Target, a DUF3263 domain-containing protein from Rhodococcus: MINDSVIEDAQVIEFARRWLPYGGGTTGDLLVEFGMTPACYVARLRKILAGPAGQCLDPQLRADLDRFVAVRSARN

Starting antibody Fv: VH: QVQLVQSGAEVKKPGASVKVSCKASGYTSTKYVIHWVRQAPGQGLEYMGWINFKRGRTNYAQKFQGRVTMTRDTSISTVYMEVRRLRSDDTAVYYCATGGDALDVWGQGTLVTVSS VL: DIVMTQSPSSLSASVGDRVTITCRASQNIDNYLHWYQHEPGKAPKLLIYAASRLQGGVTSRFSGSGSGTDFTLTISTLQPEDFATYYCLQTDELPFTFGGGTKVDIK

This is the structural model for those sequences.
């Protein structure tokens, strides 16, 4: 499974950088690009932000992603 | 504008297989996902899974895992959904659908009747 | 799986009535909730997407509200063409799940 087994943090970060100013991205966009649902995408972003890739992000992007994830991560 | 056209109605016996086609037109790229939904007589809508058209990747709802296979033929912009080991409770109208935020474009539906 | 509890399962109403249908999700699904109208023999028709956005070509008599777990579809003034079954769909997690449906019958 090429898309699942090789989805890199950088690809997810670049998608977020591109679409966050426009509301983040639709379920359709996420399924096409990653095979992810919105819930899975938010979960993956949380892991990225907690790890090394998140520590190296541009400060403005980091702040935007922190807000985005905080709003959407209240799912038990 | 995107349109989805499905193959015609089928009558099958229990234990057989059925393969329904869904031809997409109006797409300007191959980057889309086709979903499958069914409705048994007197029942609600039931989600079955999806196939990524370009990459062929699939995801099946747990209920259908192992009995359903989705494939595509990129040369004719068509996806297929096959249900194996049919049972009478697989009698339903099967729909393909696509869209961005929601499923906003639907095929006309394909009635599959499984009779003993 | 996310359970979508739709109510009522059926109702009878007269032309001109205001009709309200609800869906409750078993967990927070943000605004990834959509409403469909379904007539026998036809494909489902998208009415409302992302909880509250009216699909193009759909009459403004339909409106949606809610976020998180509780969602409402409202038909402001019921017309003869609105007698159908209505479904909510969540697209926040796989498998996507529909509510059980609400059949709206003429009184």
């Amino acid at each position: 499974m090429i898309n699942d087994s090789v989805i890199e943090d950088a690809q997810v970060i670049e998608f977020a950088r591109r679409w966050l100013p426009y509301g983040g991205g639709t379920t359709g966009d996420l399924l096409v690009e990653f095979g992810m649902t919105p819930a899975c995408y938010v979960a993956r972003l949380r892991k990225i932000l907690a790890g090394p890739a998140g520590q190296c992000l541009d400060p403005q992007l980091r702040a935007d992603l922190d807000r985005f994830v905080a709003v959407r991560s209240a799912r038990n | 504008q995107v349109q989805l056209v499905q193959s015609g109605a089928e009558v099958k016996k229990p234990g057989a297989s059925v393969k329904v086609s869904c031809k997409a037109s109006g797409y300007t790229s191959t980057k889309y996902v086709i979903h499958w939904v069914r409705q048994a007589p007197g029942q609600g809508l039931e989600y079955m899974g999806w196939i990524n058209f370009k990459r062929g990747r699939t995801n099946y709802a747990q209920k259908f895992q192992g009995r359903v296979t989705m494939t595509r033929d990129t040369s004719i912009s068509t996806v297929y959904m096959e249900v194996r080991r049919l049972r009478s409770d697989d009698t339903a109208v099967y729909y393909c659908a696509t869209g961005g935020d929601a499923l906003d474009v639907w095929g006309q539906g394909t009635l599959v009747t499984v009779s003993s | 799986d996310i359970v979508m509890t739709q109510s009522p399962s059926s109702l009878s109403a007269s032309v001109g009535d205001r009709v309200t249908i609800t869906c409750r999700a078993s967990q927070n699904i943000d605004n990834y909730l959509h409403w469909y109208q379904h007539e026998p023999g036809k494909a489902p028709k998208l009415l409302i997407y992302a909880a509250s956005r009216l699909q193009g070509g759909v009459t403004s008599r339909f409106s949606g509200s809610g976020s998180g777990t509780d969602f409402t579809l409202t038909i402001s003034t019921l017309q003869p063409e609105d007698f159908a079954t209505y479904y909510c769909l969540q697209t926040d997690e796989l498998p996507f799940t529909f509510g059980g449906g609400t059949k709206v019958d003429i009184k």

The site centres on target residues Thr26 to Ala39, where a short helix carrying Leu31 and Val32 leads through a loop at Gly35 and Thr37 into another helix. In the starting design, heavy Val33 and Trp50 cover Leu31, while light CDR-L3 runs past Thr27, Thr37 and Ala39. CDR-L1 reaches the target's C-terminal tail.

All structures and binding outcomes here are computed, and none is measured. Numbering is sequential along each chain. Each variant is compared with the reference, the best design up to that point.

Heavy R55H is predicted to make the binder no more or less sticky toward the target. Neither arginine nor histidine holds a steady contact from this CDR-H2 position. Heavy Lys31 loses its packing on target Val32, and heavy Asn52 and Arg57 lose hydrogen bonds to the target backbone, at no evident cost. The starting design remains the reference.

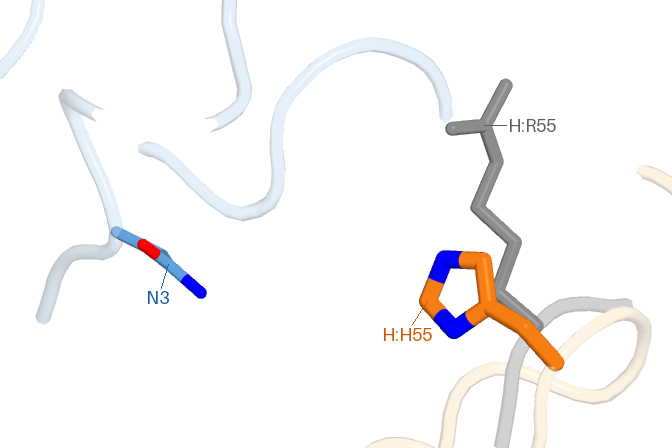
Heavy R55H near target Asn3, with the old side chain gray, the new one orange and the target's residues blue. These views use one predicted model apiece and draw its polar contacts as dashes; the text follows the consensus of the predictions, so the two can differ.

The computed effect of heavy Y32F on binding is neutral. This CDR-H1 ring only grazes target Val32, with or without its hydroxyl, which suggests that the hydroxyl does little at the interface. The hydrogen bond from heavy Asn52 to the Val32 backbone lapses, and the replacement is not kept.

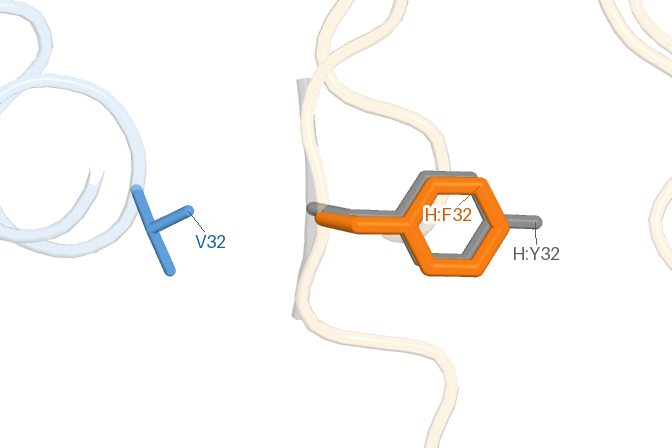
Heavy Y32F beside target Val32.

Heavy G100D leaves the binder on par with the reference in predicted binding. Glycine and aspartate make the same backbone-to-backbone hydrogen bond from CDR-H3 to target Gly28. The new carboxylate lies close to the like-charged Asp29 of the target, so it appears to be tolerated without offering anything useful. Glycine stays.

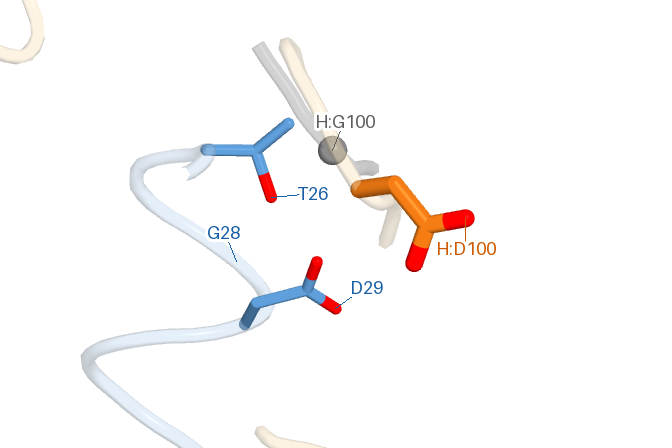
Heavy G100D with target Thr26, Gly28 and Asp29.

With light N28M, the binder is expected to be about as sticky as before. Asparagine in CDR-L1 packs against target Arg75, whereas the longer, nonpolar methionine only brushes it. Heavy Arg57 also loses its hydrogen bond to the backbone of target Phe34. Neither contact seems decisive, and the reference is unchanged.

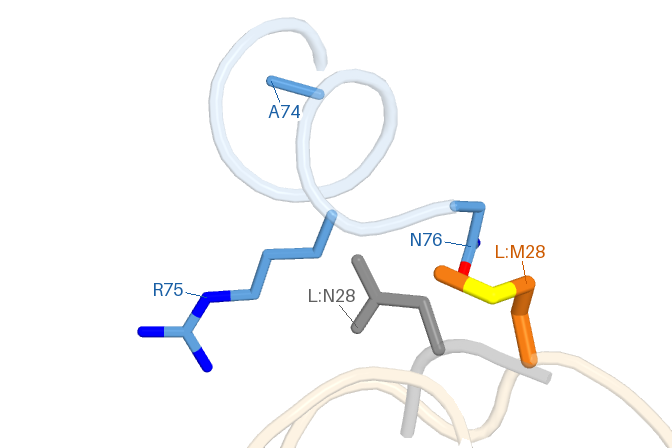
Light N28M beside target Ala74, Arg75 and Asn76.

Heavy R55K has a neutral effect on modelled binding. Lysine keeps the positive charge and comes within slight contact of target Val32 and Glu33, where arginine had no steady partner, but it forms no salt bridge. The bond from heavy Arg57 to Phe34 is again absent, and arginine is retained.

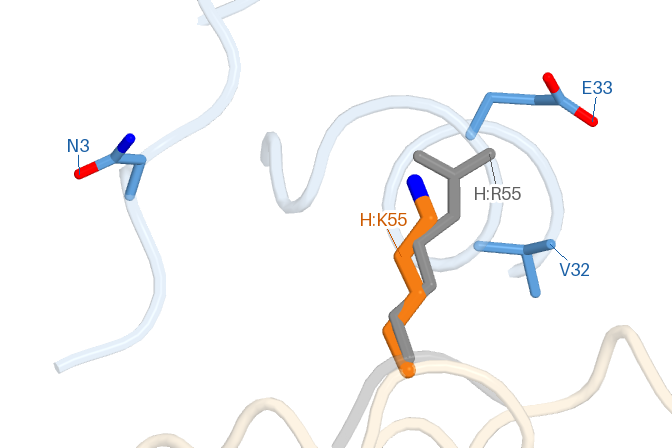
Heavy R55K with target Asn3, Val32 and Glu33.

Light D92N makes the binder superior to the reference in predicted binding. Aspartate in CDR-L3 forms a salt bridge with target Arg75. Asparagine gives this up and hydrogen-bonds to target Ser73, while preserving the bonds from its backbone to Thr37 and Ala39. CDR-L1 joins in: light Asn28 packs on Ser73 and bonds to it through its own backbone, and light Asp30 bonds to the Ser73 backbone.

An amide can donate as well as accept hydrogen bonds, and the resulting network plausibly outweighs both the salt bridge and the heavy Arg57 bond to Phe34, which is also lost. This variant becomes the reference.

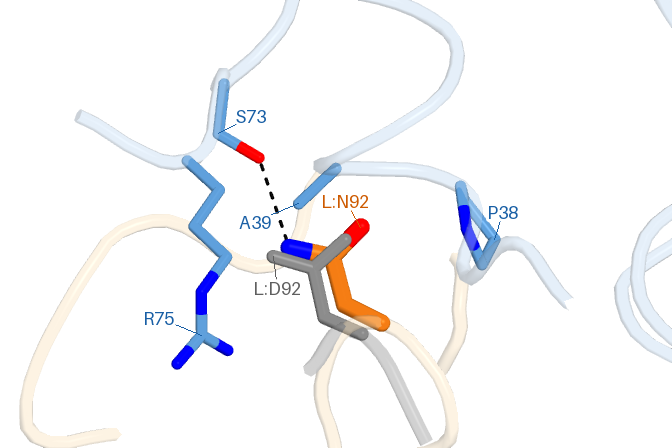
Light D92N with target Pro38, Ala39, Ser73 and Arg75.

Light F96Y is predicted to render the binder far less sticky. Both rings pack on target Thr27 from CDR-L3, but with tyrosine several hydrogen bonds disappear elsewhere: light Thr91 to Thr27, light Tyr32 to the Gly25 backbone, and light Asn28 to Ser73. A likely reading is that the added hydroxyl finds neither room nor a partner here and displaces the light chain's loops. Phenylalanine is kept.

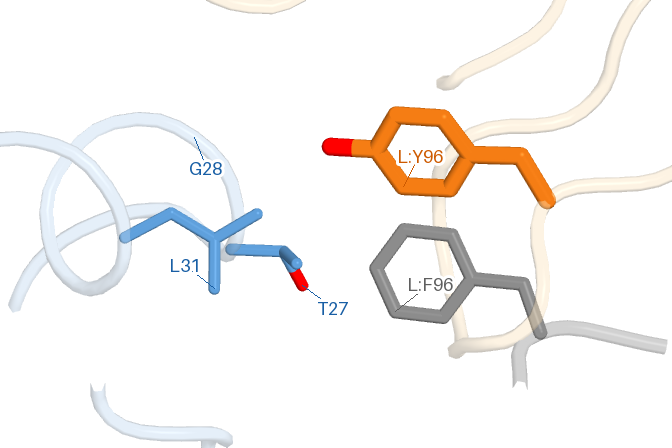
Light F96Y with target Thr27, Gly28 and Leu31.

On the background containing light Asn92, the computed effect of heavy R55K is neutral. Arginine now skims target Ser5, while lysine skims Val32 and Glu33. Exchanging one glancing contact for another seems to matter little, and the reference stands.

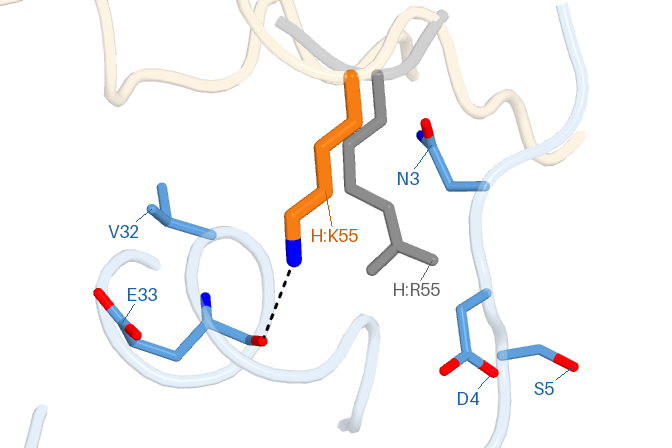
Heavy R55K with target Asn3, Asp4, Ser5, Val32 and Glu33.

Heavy K31N gives a binder expected to match the reference. Both residues pack on target Val32 from CDR-H1. The starting design's salt bridge from this lysine to Glu33 is absent in the current reference, so removing the charge breaks no ion pair. The replacement is not carried forward.

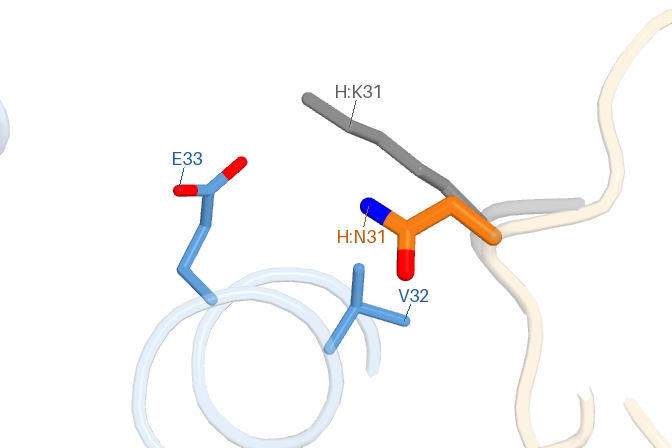
Heavy K31N beside target Val32 and Glu33.

Light T91S makes the binder less sticky in the prediction. Like threonine, serine in this CDR-L3 position packs on target Thr27 and hydrogen-bonds to it through both backbone and side chain. The contacts therefore do not explain the loss. Threonine's methyl group may fill space or hold the hydroxyl in a favorable orientation, and threonine remains.

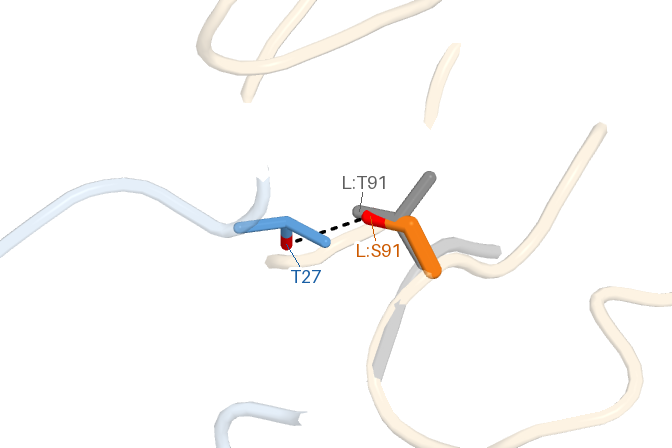
Light T91S against target Thr27.

The modelled effect of heavy A102G on binding is positive. Neither residue has a steady target contact from this CDR-H3 position, but light Phe96 regains the packing on target Leu31 that it had in the starting design. The benefit is presumably indirect, with the missing methyl group or a more permissive backbone letting the loops settle closer to the helix. The variant, carrying light D92N + heavy A102G, becomes the reference.

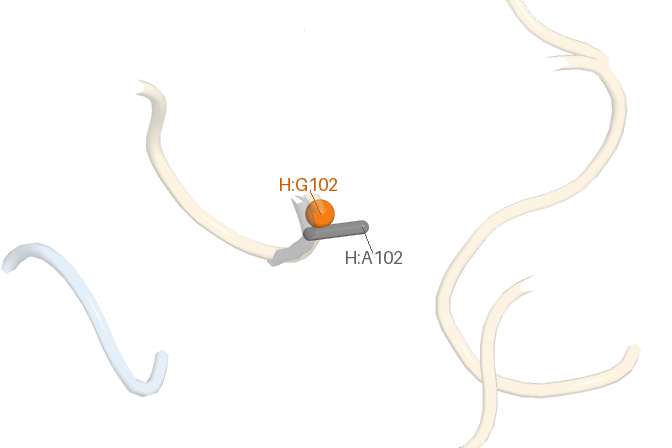
Heavy A102G, with no target residue close enough to be drawn.

In predicted binding, light L94D makes the binder superior to the reference. Aspartate packs on target Thr37 from CDR-L3, as leucine does, and gains no salt bridge. Around it, light Phe96 adds packing on Thr37, light Tyr32 packs on Thr26, and heavy Asn52 hydrogen-bonds to the Leu31 backbone, although the bond from the light Asn92 backbone to Thr37 is lost. The shorter, polar side chain may suit the neighbouring threonine and allow both chains to seat more closely. This variant is the new reference.

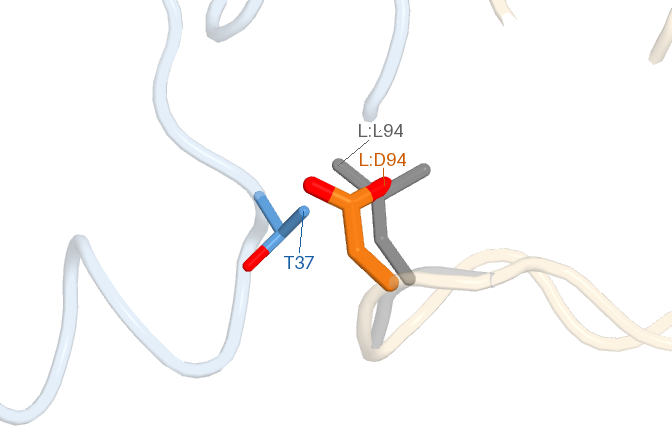
Light L94D against target Thr37.

Heavy Y32F, applied to this reference, is computed to leave stickiness about the same. Either ring makes only slight contact with target Val32, and the other contacts are undisturbed. The hydroxyl again appears dispensable, but removing it brings no gain, so tyrosine stays.

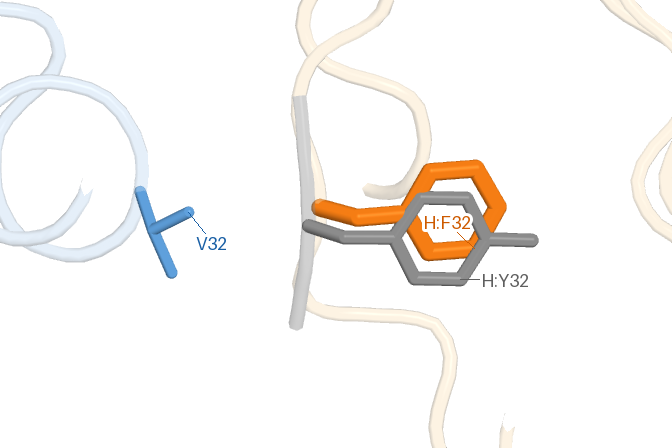
Heavy Y32F beside target Val32.

The predicted effect of heavy D101K is strongly negative. Aspartate in CDR-H3 packs on target Thr26, whereas lysine finds no steady contact. The backbone of heavy Gly100 gains a hydrogen bond to Thr26, but light Asn28 and Asn92 both lose their hold on Ser73. Such distant losses suggest that the whole Fv shifts, though the effects of greater length and reversed charge cannot be separated. Aspartate is retained.

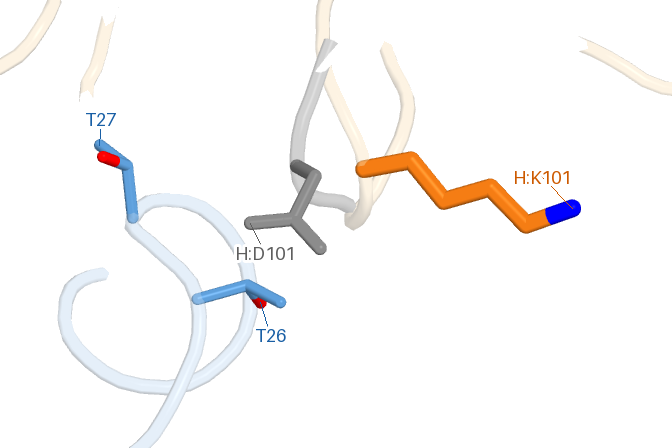
Heavy D101K with target Thr26 and Thr27.

Heavy H35I leaves the binder level with the reference in modelled binding. Histidine at the end of CDR-H1 lies just within reach of target Leu31, and isoleucine makes no steady contact. Added hydrophobicity presumably offers little when the side chain does not reach the nonpolar patch, and the replacement is set aside.

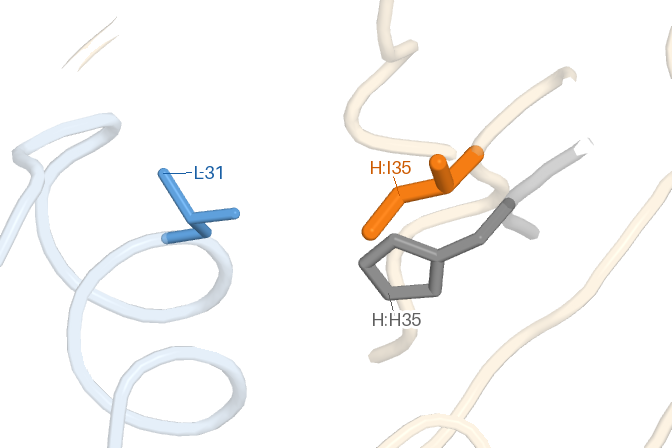
Heavy H35I near target Leu31.

With heavy K31N on the present background, the binder is expected to be neither more nor less sticky. In this reference, lysine both packs on target Val32 and forms a salt bridge with Glu33. Asparagine keeps only the packing, which suggests that the ion pair contributes little. Lysine is kept.

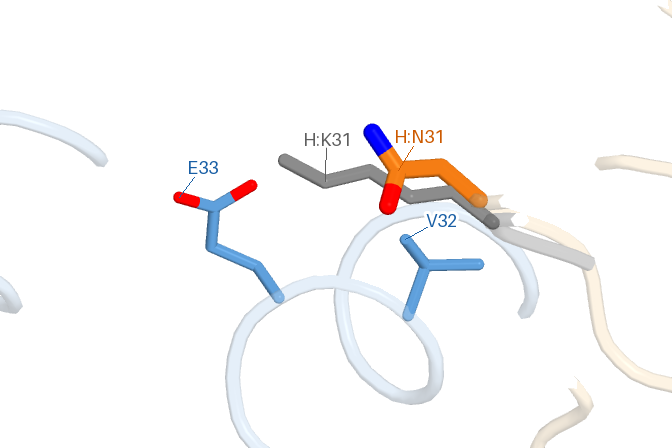
Heavy K31N beside target Val32 and Glu33.

The best design overall carries light D92N + heavy A102G + light L94D. It is predicted to bind far better than the starting design, and its interface is modelled with confidence.

Final antibody Fv: VH: QVQLVQSGAEVKKPGASVKVSCKASGYTSTKYVIHWVRQAPGQGLEYMGWINFKRGRTNYAQKFQGRVTMTRDTSISTVYMEVRRLRSDDTAVYYCATGGDGLDVWGQGTLVTVSS VL: DIVMTQSPSSLSASVGDRVTITCRASQNIDNYLHWYQHEPGKAPKLLIYAASRLQGGVTSRFSGSGSGTDFTLTISTLQPEDFATYYCLQTNEDPFTFGGGTKVDIK

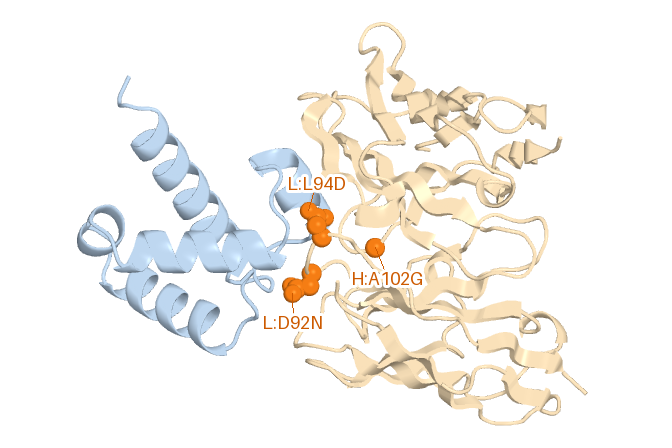
The whole final complex, with the target pale blue, the binder pale orange and the side chains that differ from the start shown as orange spheres.

The predictions favor a binder that covers the target's Leu31 and Val32 with nonpolar side chains and meets its threonines and exposed backbone with closely fitting polar groups. Heavy Val33 and Trp50 supply that cover throughout, although neither was varied. Around Thr26 and Thr27, the preferred residues are aspartate at heavy 101, threonine at light 91 and phenylalanine at light 96. A neutral amide at light 92 suits Ser73, aspartate is favored over leucine at light 94 beside Thr37, and glycine at heavy 102 appears to help without contacting the target.

The replacements to avoid, by the same predictions, are above all tyrosine at light 96 and lysine at heavy 101, followed by serine at light 91. Heavy 31, 32, 35, 55 and 100 and light 28 tolerate the replacements tried but gain nothing from them. The salt bridges from heavy 31 to Glu33 and from light 92 to Arg75 both appear expendable, and the models point instead to close packing and hydrogen bonds around Thr27, Leu31, Thr37 and Ser73.